The surface this nanobody covers belongs to a bacterial rhodanese domain-containing protein. It is built mostly from loops, with short stretches of strand and helix, and it mixes hydrophobic side chains, acidic groups and exposed backbone.

The target sequence, possibly one domain of the full protein: MYMVRNITKDELKDMMDSGESFVLVNVLDPADFENEHICGSINIPASTIARDALDILNKDDTIILYCSGAKCTASGIASEKLDALGFSDVWRYEGGVEEWKNSGYCVEGLAYRGKVA

The starting nanobody (VHH): QVQLVESGGGLVQAGGSLRLSCAASGFTLRILGGWWYRQAPGKEREWVAAIYSGTGSAWYADSVKGRFTISRDNAKNTVYLQMNSLKPEDTAVYYCNVLARADGARSKYYWGQGTQVTVSA

In silico complex, binder last:
Amino acid sequence: MYMVRNITKDELKDMMDSGESFVLVNVLDPADFENEHICGSINIPASTIARDALDILNKDDTIILYCSGAKCTASGIASEKLDALGFSDVWRYEGGVEEWKNSGYCVEGLAYRGKVA
Amino acid sequence: QVQLVESGGGLVQAGGSLRLSCAASGFTLRILGGWWYRQAPGKEREWVAAIYSGTGSAWYADSVKGRFTISRDNAKNTVYLQMNSLKPEDTAVYYCNVLARADGARSKYYWGQGTQVTVSA
């Protein structure tokens, strides 16, 4: 049985500003990640996270998972997969890119779309 | 104790180039990602470029794309920013940020102290 742990926008911002230990993981497909993501994110798609997580992350890391916003289920799927692998400190940021961007916080990736020669 | 140090900043004329380095000293790091940000006087800090583990893909803000290149060298624990075709609007303090794991520690973000880049007309 796995338990969902959630982190709010304000809590995530506080962690970033205070320099706490964590890894911010965008679980969308690479094309969506390329388009836009929260600054400081790495990308491990939910579809491959069970395969790739142990090569990239450590089980004792504080891991914060997010995707596009409140309607996106990929971060929940990814958290279940990490729990099954024995990751012990996994959190879900449900507000996602949509909430972060609408709050005026740092988003990267969008800049690539408008500059093709 | 992991300590990041930026170097390579300075004064340069418009059209010139600079190469910023951001290095960890004293420890071996497994780098998962590297970022550069900048902050001009009176403005909010803005993202410039990113490179992360996995595919090794690099990403750039519109304002620097085609002119700046981010890279990393894990053997040297260093993230670089090559800045070409510099413009006066590139004037700012540049900060590096690294997501990494030191031996015996959990993964976390480390910040450098910043290096000044000044581009004169």
């Amino acid at each position: 049985m796995y338990m969902v742990r959630n982190i709010t926008k304000d809590e995530l911002k506080d962690m970033m500003d205070s320099g706490e230990s964590f890894v911010l993981v965008n679980v969308l497909d690479p094309a969506d990640f390329e388009n836009e993501h929260i600054c400081g994110s790495i990308n491990i798609p939910a579809s491959t996270i069970a395969r790739d997580a142990l090569d990239i992350l450590n089980k004792d890391d504080t891991i914060i998972l997010y995707c596009s916003g409140a309607k996106c289920t990929a971060s929940g799927i990814a958290s279940e997969k990490l729990d099954a692998l024995g990751f012990s400190d996994v959190w879900r940021y449900e507000g996602g890119v949509e909430e972060w961007k609408n709050s005026g916080y740092c988003v990267e990736g969008l800049a690539y779309r408008g500059k093709v020669a | 104790q992991v300590q990041l140090v930026e170097s390579g900043g300075g004064l340069v004329q418009a059209g010139g180039s600079l190469r910023l380095s951001c290095a960890a000293s004293g420890f071996t790091l497994r780098i998962l990602g590297g970022w550069w940000y900048r902050q001009a006087p009176g403005k909010e800090r803005e993202w410039v470029a990113a490179i992360y583990s996995g595919t090794g893909s690099a990403w750039y803000a519109d304002s620097v794309k085609g002119r700046f290149t981010i890279s990393r060298d894990n053997a040297k624990n260093t993230v670089y920013l090559q800045m070409n075709s510099l413009k006066p609007e590139d004037t700012a303090v540049y900060y590096c940020n690294v997501l990494a794991r030191a031996d015996g520690a959990r993964s976390k973000y480390y910040w450098g102290q910043g290096t000044q880049v000044t581009v004169s007309a």

All structures and outcomes here come from computation, and none has been measured in the lab. Each design adds mutations to the best nanobody so far, the incumbent, and is compared with it. Residues are numbered sequentially along each chain, not by an antibody scheme.

## Design 1: G34A, A50L, A105E

Together, G34A, A50L and A105E increase predicted affinity, and this design becomes the incumbent. In CDR2, Ala50 only grazes the target's Glu108, while the longer leucine also brushes its His37. Position 34 in CDR1 and position 105 in CDR3 make no lasting contact before or after, though the binder's Arg106 now leans against the target's Asp60. Leucine may fill spare room, but its share cannot be isolated.

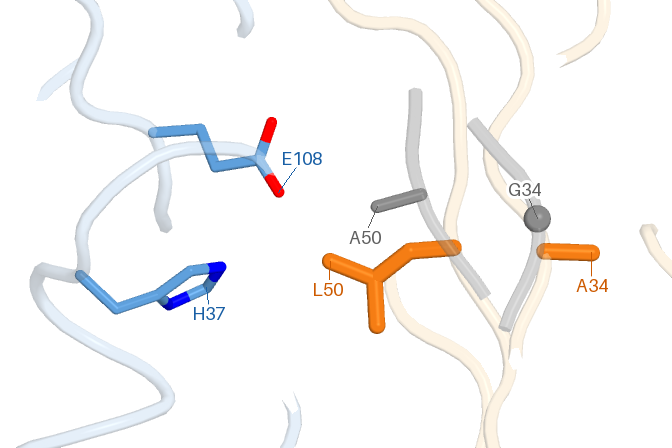
A50L and G34A near target His37 and Glu108, with old side chains in gray, new ones in orange and target residues in blue. Only one of the repeated predictions is pictured each time, with dashes for its possible hydrogen bonds; the text goes by what most predictions agree on, which may be fewer bonds.

## Design 2: L50F, Y52H

With L50F and Y52H, both in CDR2, the design ranks far lower. Phe50 presses against the target's Phe33, His37 and Glu108, while His52 stays on its Ile42 and hydrogen-bonds to its Asn43 backbone. However, the binder's framework Tyr37 loses a hydrogen bond to target Glu108. The bulky ring may crowd that area, or histidine may be too polar beside an isoleucine.

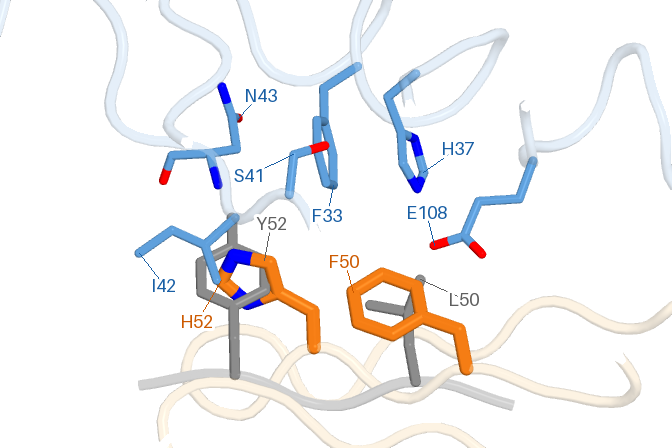
Y52H and L50F among target Phe33, His37, Ile42, Asn43 and Glu108.

## Design 3: R106K, Y109L

The CDR3 pair R106K and Y109L is predicted to be deleterious. Lysine preserves arginine's salt bridge to target Asp89 and hydrogen bond to Thr62, but lets go of Asp60. Tyr109 lies against the target's Phe22 and Gly40 and hydrogen-bonds to the backbone of its Leu24 and Gly40. Leucine, lacking both ring and hydroxyl, merely skims Gly40. Either loss could account for the drop.

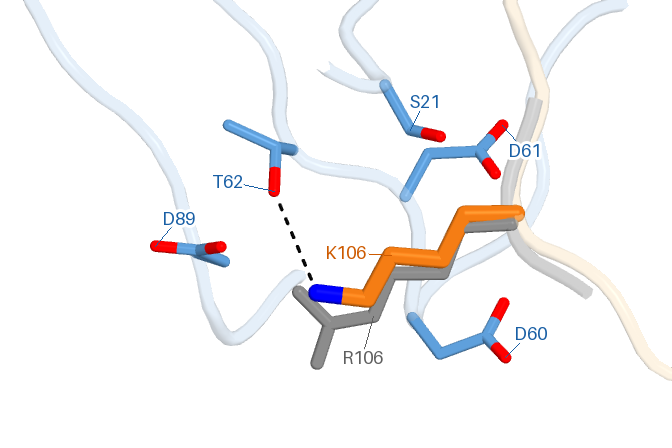
R106K beside target Asp60, Thr62 and Asp89.

## Design 4: L32N, S107H, Y109L

Combining L32N, S107H and Y109L decreases predicted affinity sharply. The nanobody can no longer be placed reliably, so only the old contacts offer clues. Leu32 in CDR1 lightly touches target Ile56, while Ser107 in CDR3 pairs backbones with target Phe22 and hydrogen-bonds to Asp61. Histidine may not fit in serine's space, compounding the removal of Tyr109.

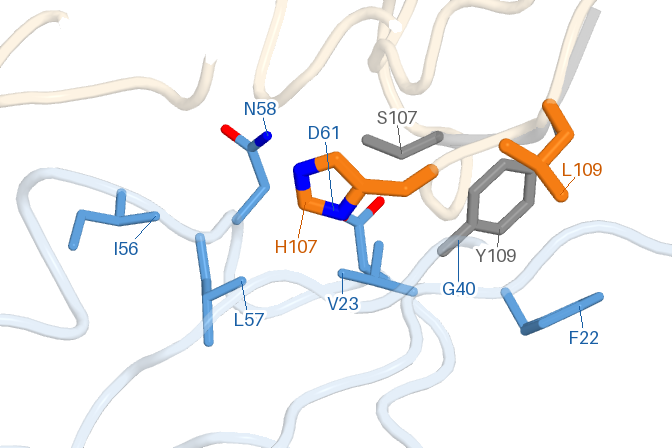
S107H and Y109L laid onto the incumbent's pose, near target Phe22, Gly40 and Asp61.

## Design 5: R30H, W35S, L50N

The design carrying R30H, W35S and L50N ranks much lower. In CDR1, Arg30 hydrogen-bonds to target Asn58, and Trp35 covers target Gly40 and Ser41 while bonding to Glu108. Neither replacement holds a stable contact. Asn50 forms its own hydrogen bond to Glu108, but that seems poor compensation for losses that include a broad indole ring.

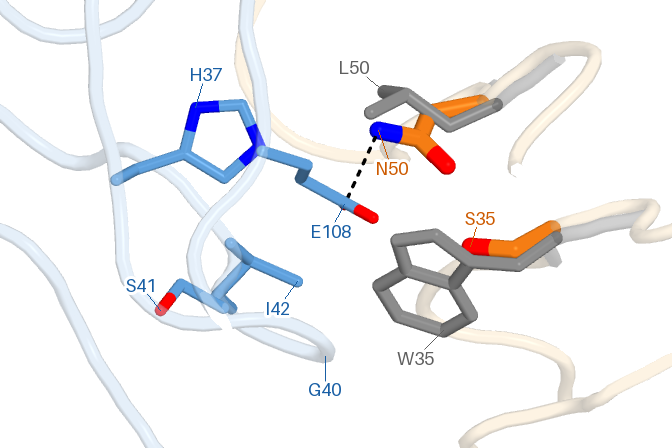
W35S and L50N facing target His37, Gly40, Ser41 and Glu108.

## Design 6: T28G, Y52F

T28G with Y52F is predicted to be beneficial, and both are carried forward. Position 28 in CDR1 has no persistent contact either way. Phe52 keeps tyrosine's contacts with the target's Ile42 and Asn43 and adds its Phe33, plausibly because a ring without a hydroxyl suits this hydrophobic patch. Elsewhere, the binder's Arg30 bonds to the backbone of target Asp55, and its Tyr37 meets target Cys39 and bonds to the Gly40 backbone.

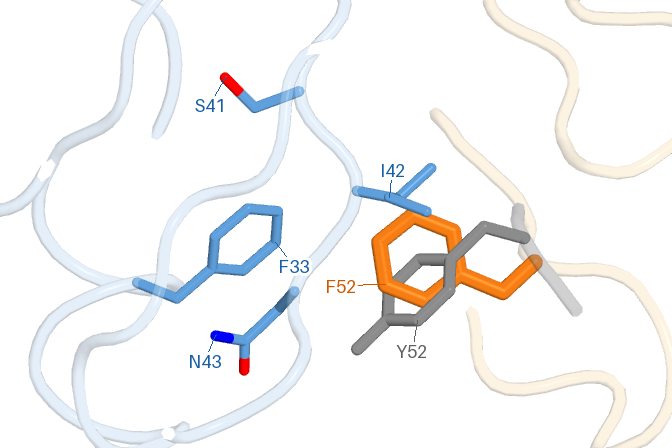
Y52F beside target Phe33, Ile42 and Asn43.

## Design 7: R101F, S107G

Predicted affinity decreases steeply with R101F and S107G. In CDR3, Arg101 forms salt bridges with the target's Asp60 and Asp61; phenylalanine rests against its Asn58 and Asp61 but offers no charge. Gly107 retains serine's backbone hydrogen bonds and loses the side-chain bond to Asp61. Both mutations take polar partners from the same acidic loop, a likely reason for the fall.

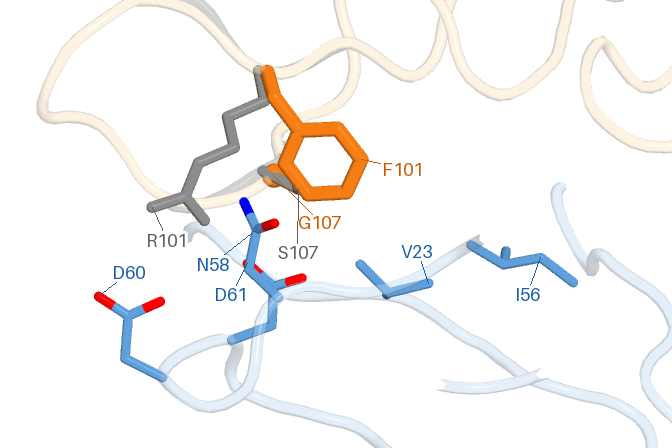
S107G and R101F near target Asn58, Asp60 and Asp61.

## Design 8: R106H, Y109H

Introducing R106H and Y109H is predicted to be strongly deleterious. No trustworthy model of the complex emerges. Histidine is shorter than arginine and mostly neutral, so it probably cannot replace the salt bridge to target Asp89. At binder position 109, it may also fall short of the target backbone that tyrosine reaches.

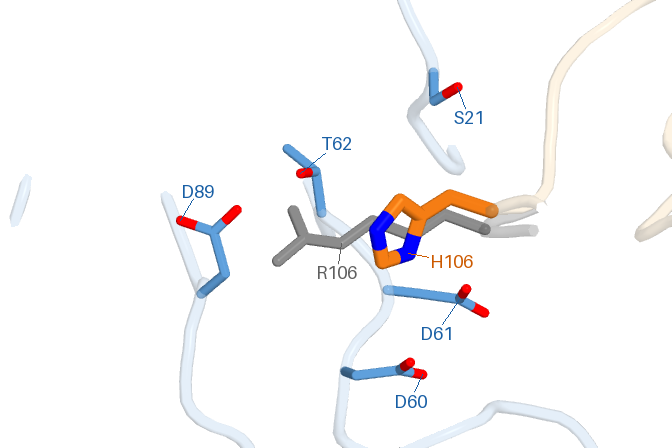
R106H overlaid on the incumbent's pose, with target Asp60, Thr62 and Asp89.

## Design 9: L50A, F52Y

L50A and F52Y restore two starting residues, and the design ranks far lower. Ala50 loses leucine's light touch on target His37 and Glu108, while Tyr52 keeps phenylalanine's neighbors. The binder's Trp35 parts from target Ser41, and its Tyr37 from target Cys39 and Gly40. These CDR2 positions may therefore matter partly through how they seat other side chains.

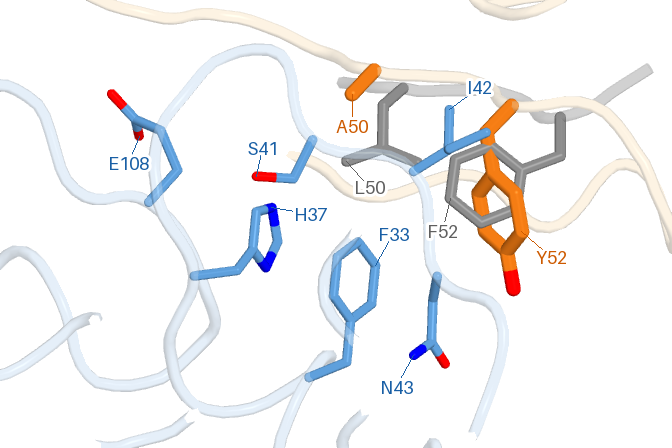
F52Y and L50A with target Phe33, His37, Ile42 and Glu108.

## Design 10: F52Y, R106S

Pairing F52Y with R106S brings a large decrease in predicted affinity. Tyr52 gains a hydrogen bond to the backbone of target Asn43 but loses contact with Phe33. Ser106 only brushes the target's Ser21 and Asp61, giving up arginine's links to Asp60, Thr62 and Asp89. Serine is presumably too short to span that site, although the two effects cannot be separated.

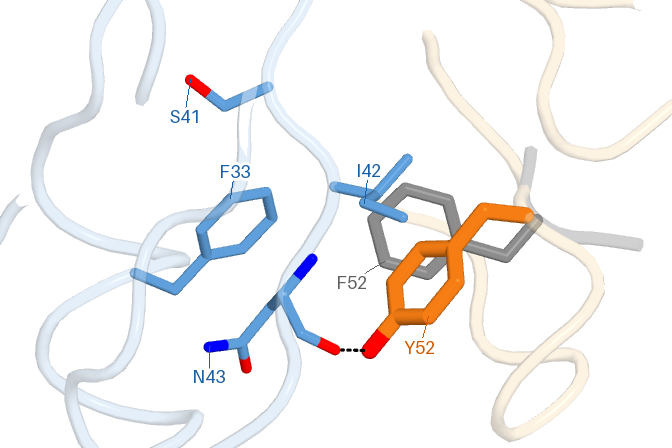
F52Y next to target Phe33, Ile42 and Asn43.

## Design 11: L50F, Y109R

With L50F and Y109R, the nanobody ranks much lower. Its position on the target is too uncertain to read new contacts. Phenylalanine again adds bulk at binder position 50, while arginine puts a flexible, charged chain where a flat ring lay against target Phe22 and Gly40. Either could disrupt the fit.

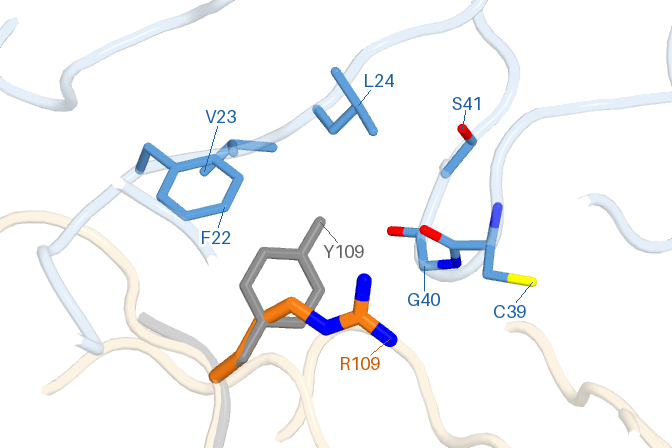
Y109R placed on the incumbent's pose, near target Phe22, Leu24 and Gly40.

## Design 12: F52G, S107T, Y109M

The combination of F52G, S107T and Y109M is predicted to be highly deleterious. The nanobody docks differently. Gly52 has no ring for the target's Phe33 and Ile42, Thr107 pairs backbones with target Ile56 instead of Phe22, and Met109 rests on target Ser21 and Phe22 without tyrosine's hydrogen bonds. Altering CDR2 and CDR3 together apparently dislodges the original arrangement.

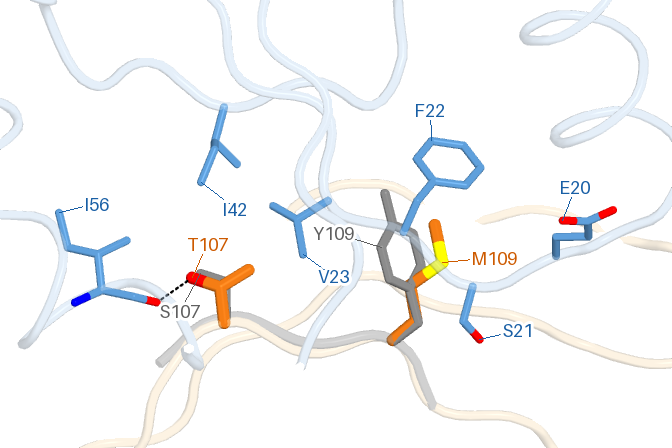
S107T and Y109M near target Ser21, Phe22 and Ile56, with the old binder laid onto the new pose.

## Design 13: S53L, G54P

S53L and G54P increase predicted affinity, giving a new incumbent. Neither CDR2 position makes a sustained target contact before or after. Instead, the binder's Leu32 settles against target Ile42 and Ile56, and its Phe52 trades target Phe33 and Asn43 for Ile56. Proline in place of flexible glycine may stiffen or reshape the loop, but the contacts do not establish the cause.

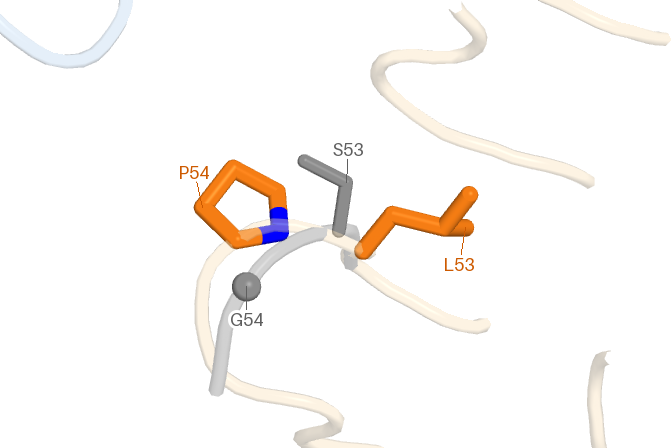
G54P and S53L, with no target residue close enough to draw.

## Design 14: S107D, K108R, Y109E

Mutating three neighbors, S107D, K108R and Y109E, decreases predicted affinity greatly. No dependable binding geometry is found. In the incumbent, Lys108 touches target Ser21 and bonds to the Gly19 backbone, and arginine at least keeps its charge. The acids look more disruptive: Asp107 would face the target's Asp61, and Glu109 would remove the ring from its Phe22.

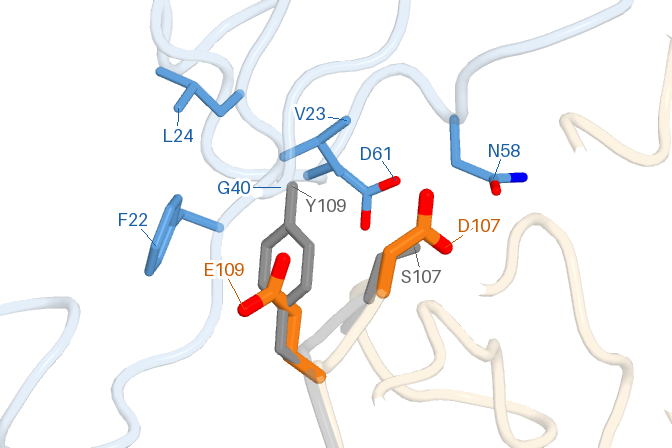
Y109E and S107D superimposed on the incumbent's pose, near target Phe22, Gly40 and Asp61.

## Design 15: L32M, R106Y

L32M plus R106Y ranks far lower. The nanobody shifts, and neither new side chain stays in contact: position 32 leaves the target's Ile42 and Ile56, and position 106 leaves its Asp60, Thr62 and Asp89. The binder's Phe52 and Trp59 also lose target Ile56 and Phe33, respectively. Tyrosine cannot supply arginine's salt bridge, which may contribute to the slip.

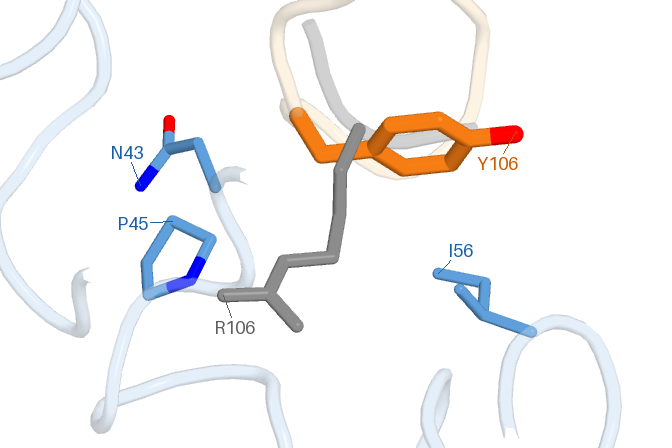
R106Y with target Asn43, Pro45 and Ile56, the old binder laid onto the new pose.

## Design 16: S107M, Y109I

S107M and Y109I are predicted to be severely deleterious together. Met107 keeps the backbone pairing with target Phe22 and touches Val23, but loses serine's hydrogen bonds to Asp61. Ile109 still meets target Gly40, without tyrosine's Phe22 contact or bonds to the backbone. Hydrophobic contact seems a poor substitute for these polar interactions.

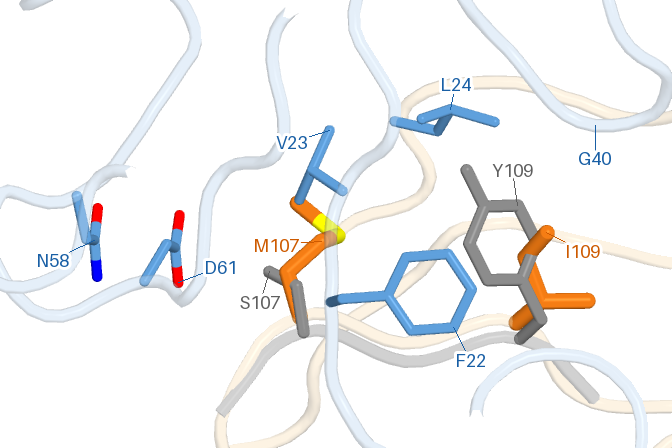
S107M and Y109I beside target Phe22, Val23, Gly40 and Asp61.

## What this target wants

The best design overall is design 13, which ranks far higher than the start and carries T28G, G34A, A50L, Y52F, S53L, G54P and A105E. Its interface is modelled with confidence.

Its sequence: QVQLVESGGGLVQAGGSLRLSCAASGFGLRILGAWWYRQAPGKEREWVALIFLPTGSAWYADSVKGRFTISRDNAKNTVYLQMNSLKPEDTAVYYCNVLARADGERSKYYWGQGTQVTVSA

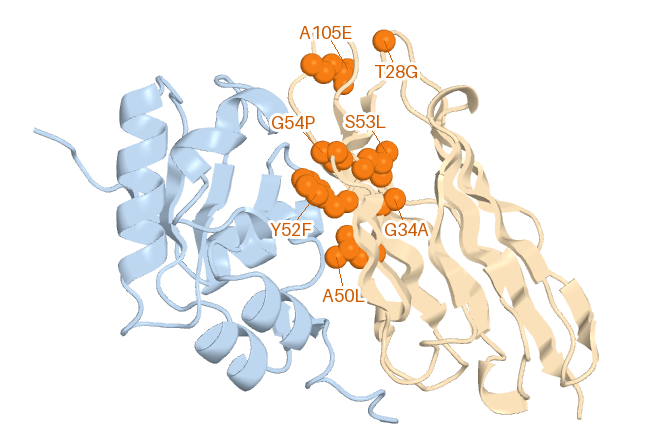
The whole final complex, with the target pale blue, the binder pale orange and side chains that differ from the start as orange spheres.

In CDR3, the predictions favor keeping the original contact residues. Arg101 and Arg106 bring long, positive side chains to the target's Asp60, Asp61 and Asp89. Small, polar Ser107 bonds to target Asp61, and Tyr109 offers both a ring for target Phe22 and hydrogen bonds to nearby backbone.

Elsewhere they favor hydrophobic and aromatic side chains: Leu32 and Phe52 against target Ile42 and Ile56, medium-sized Leu50 and Trp59 against target Phe33, and Trp35, Tyr37 and Trp47 around target Glu108. Leu53 and Pro54 may help indirectly. The framework's Asp62 and Lys65, never varied, add salt bridges to target Arg113 and Glu34.

Because mutations always came in groups, each position's preference is an inference. Taken together, the predictions argue against replacing Tyr109 or Ser107, giving up either CDR3 contact arginine, shrinking Trp35, or putting bulkier or more polar residues at binder positions 50 and 52.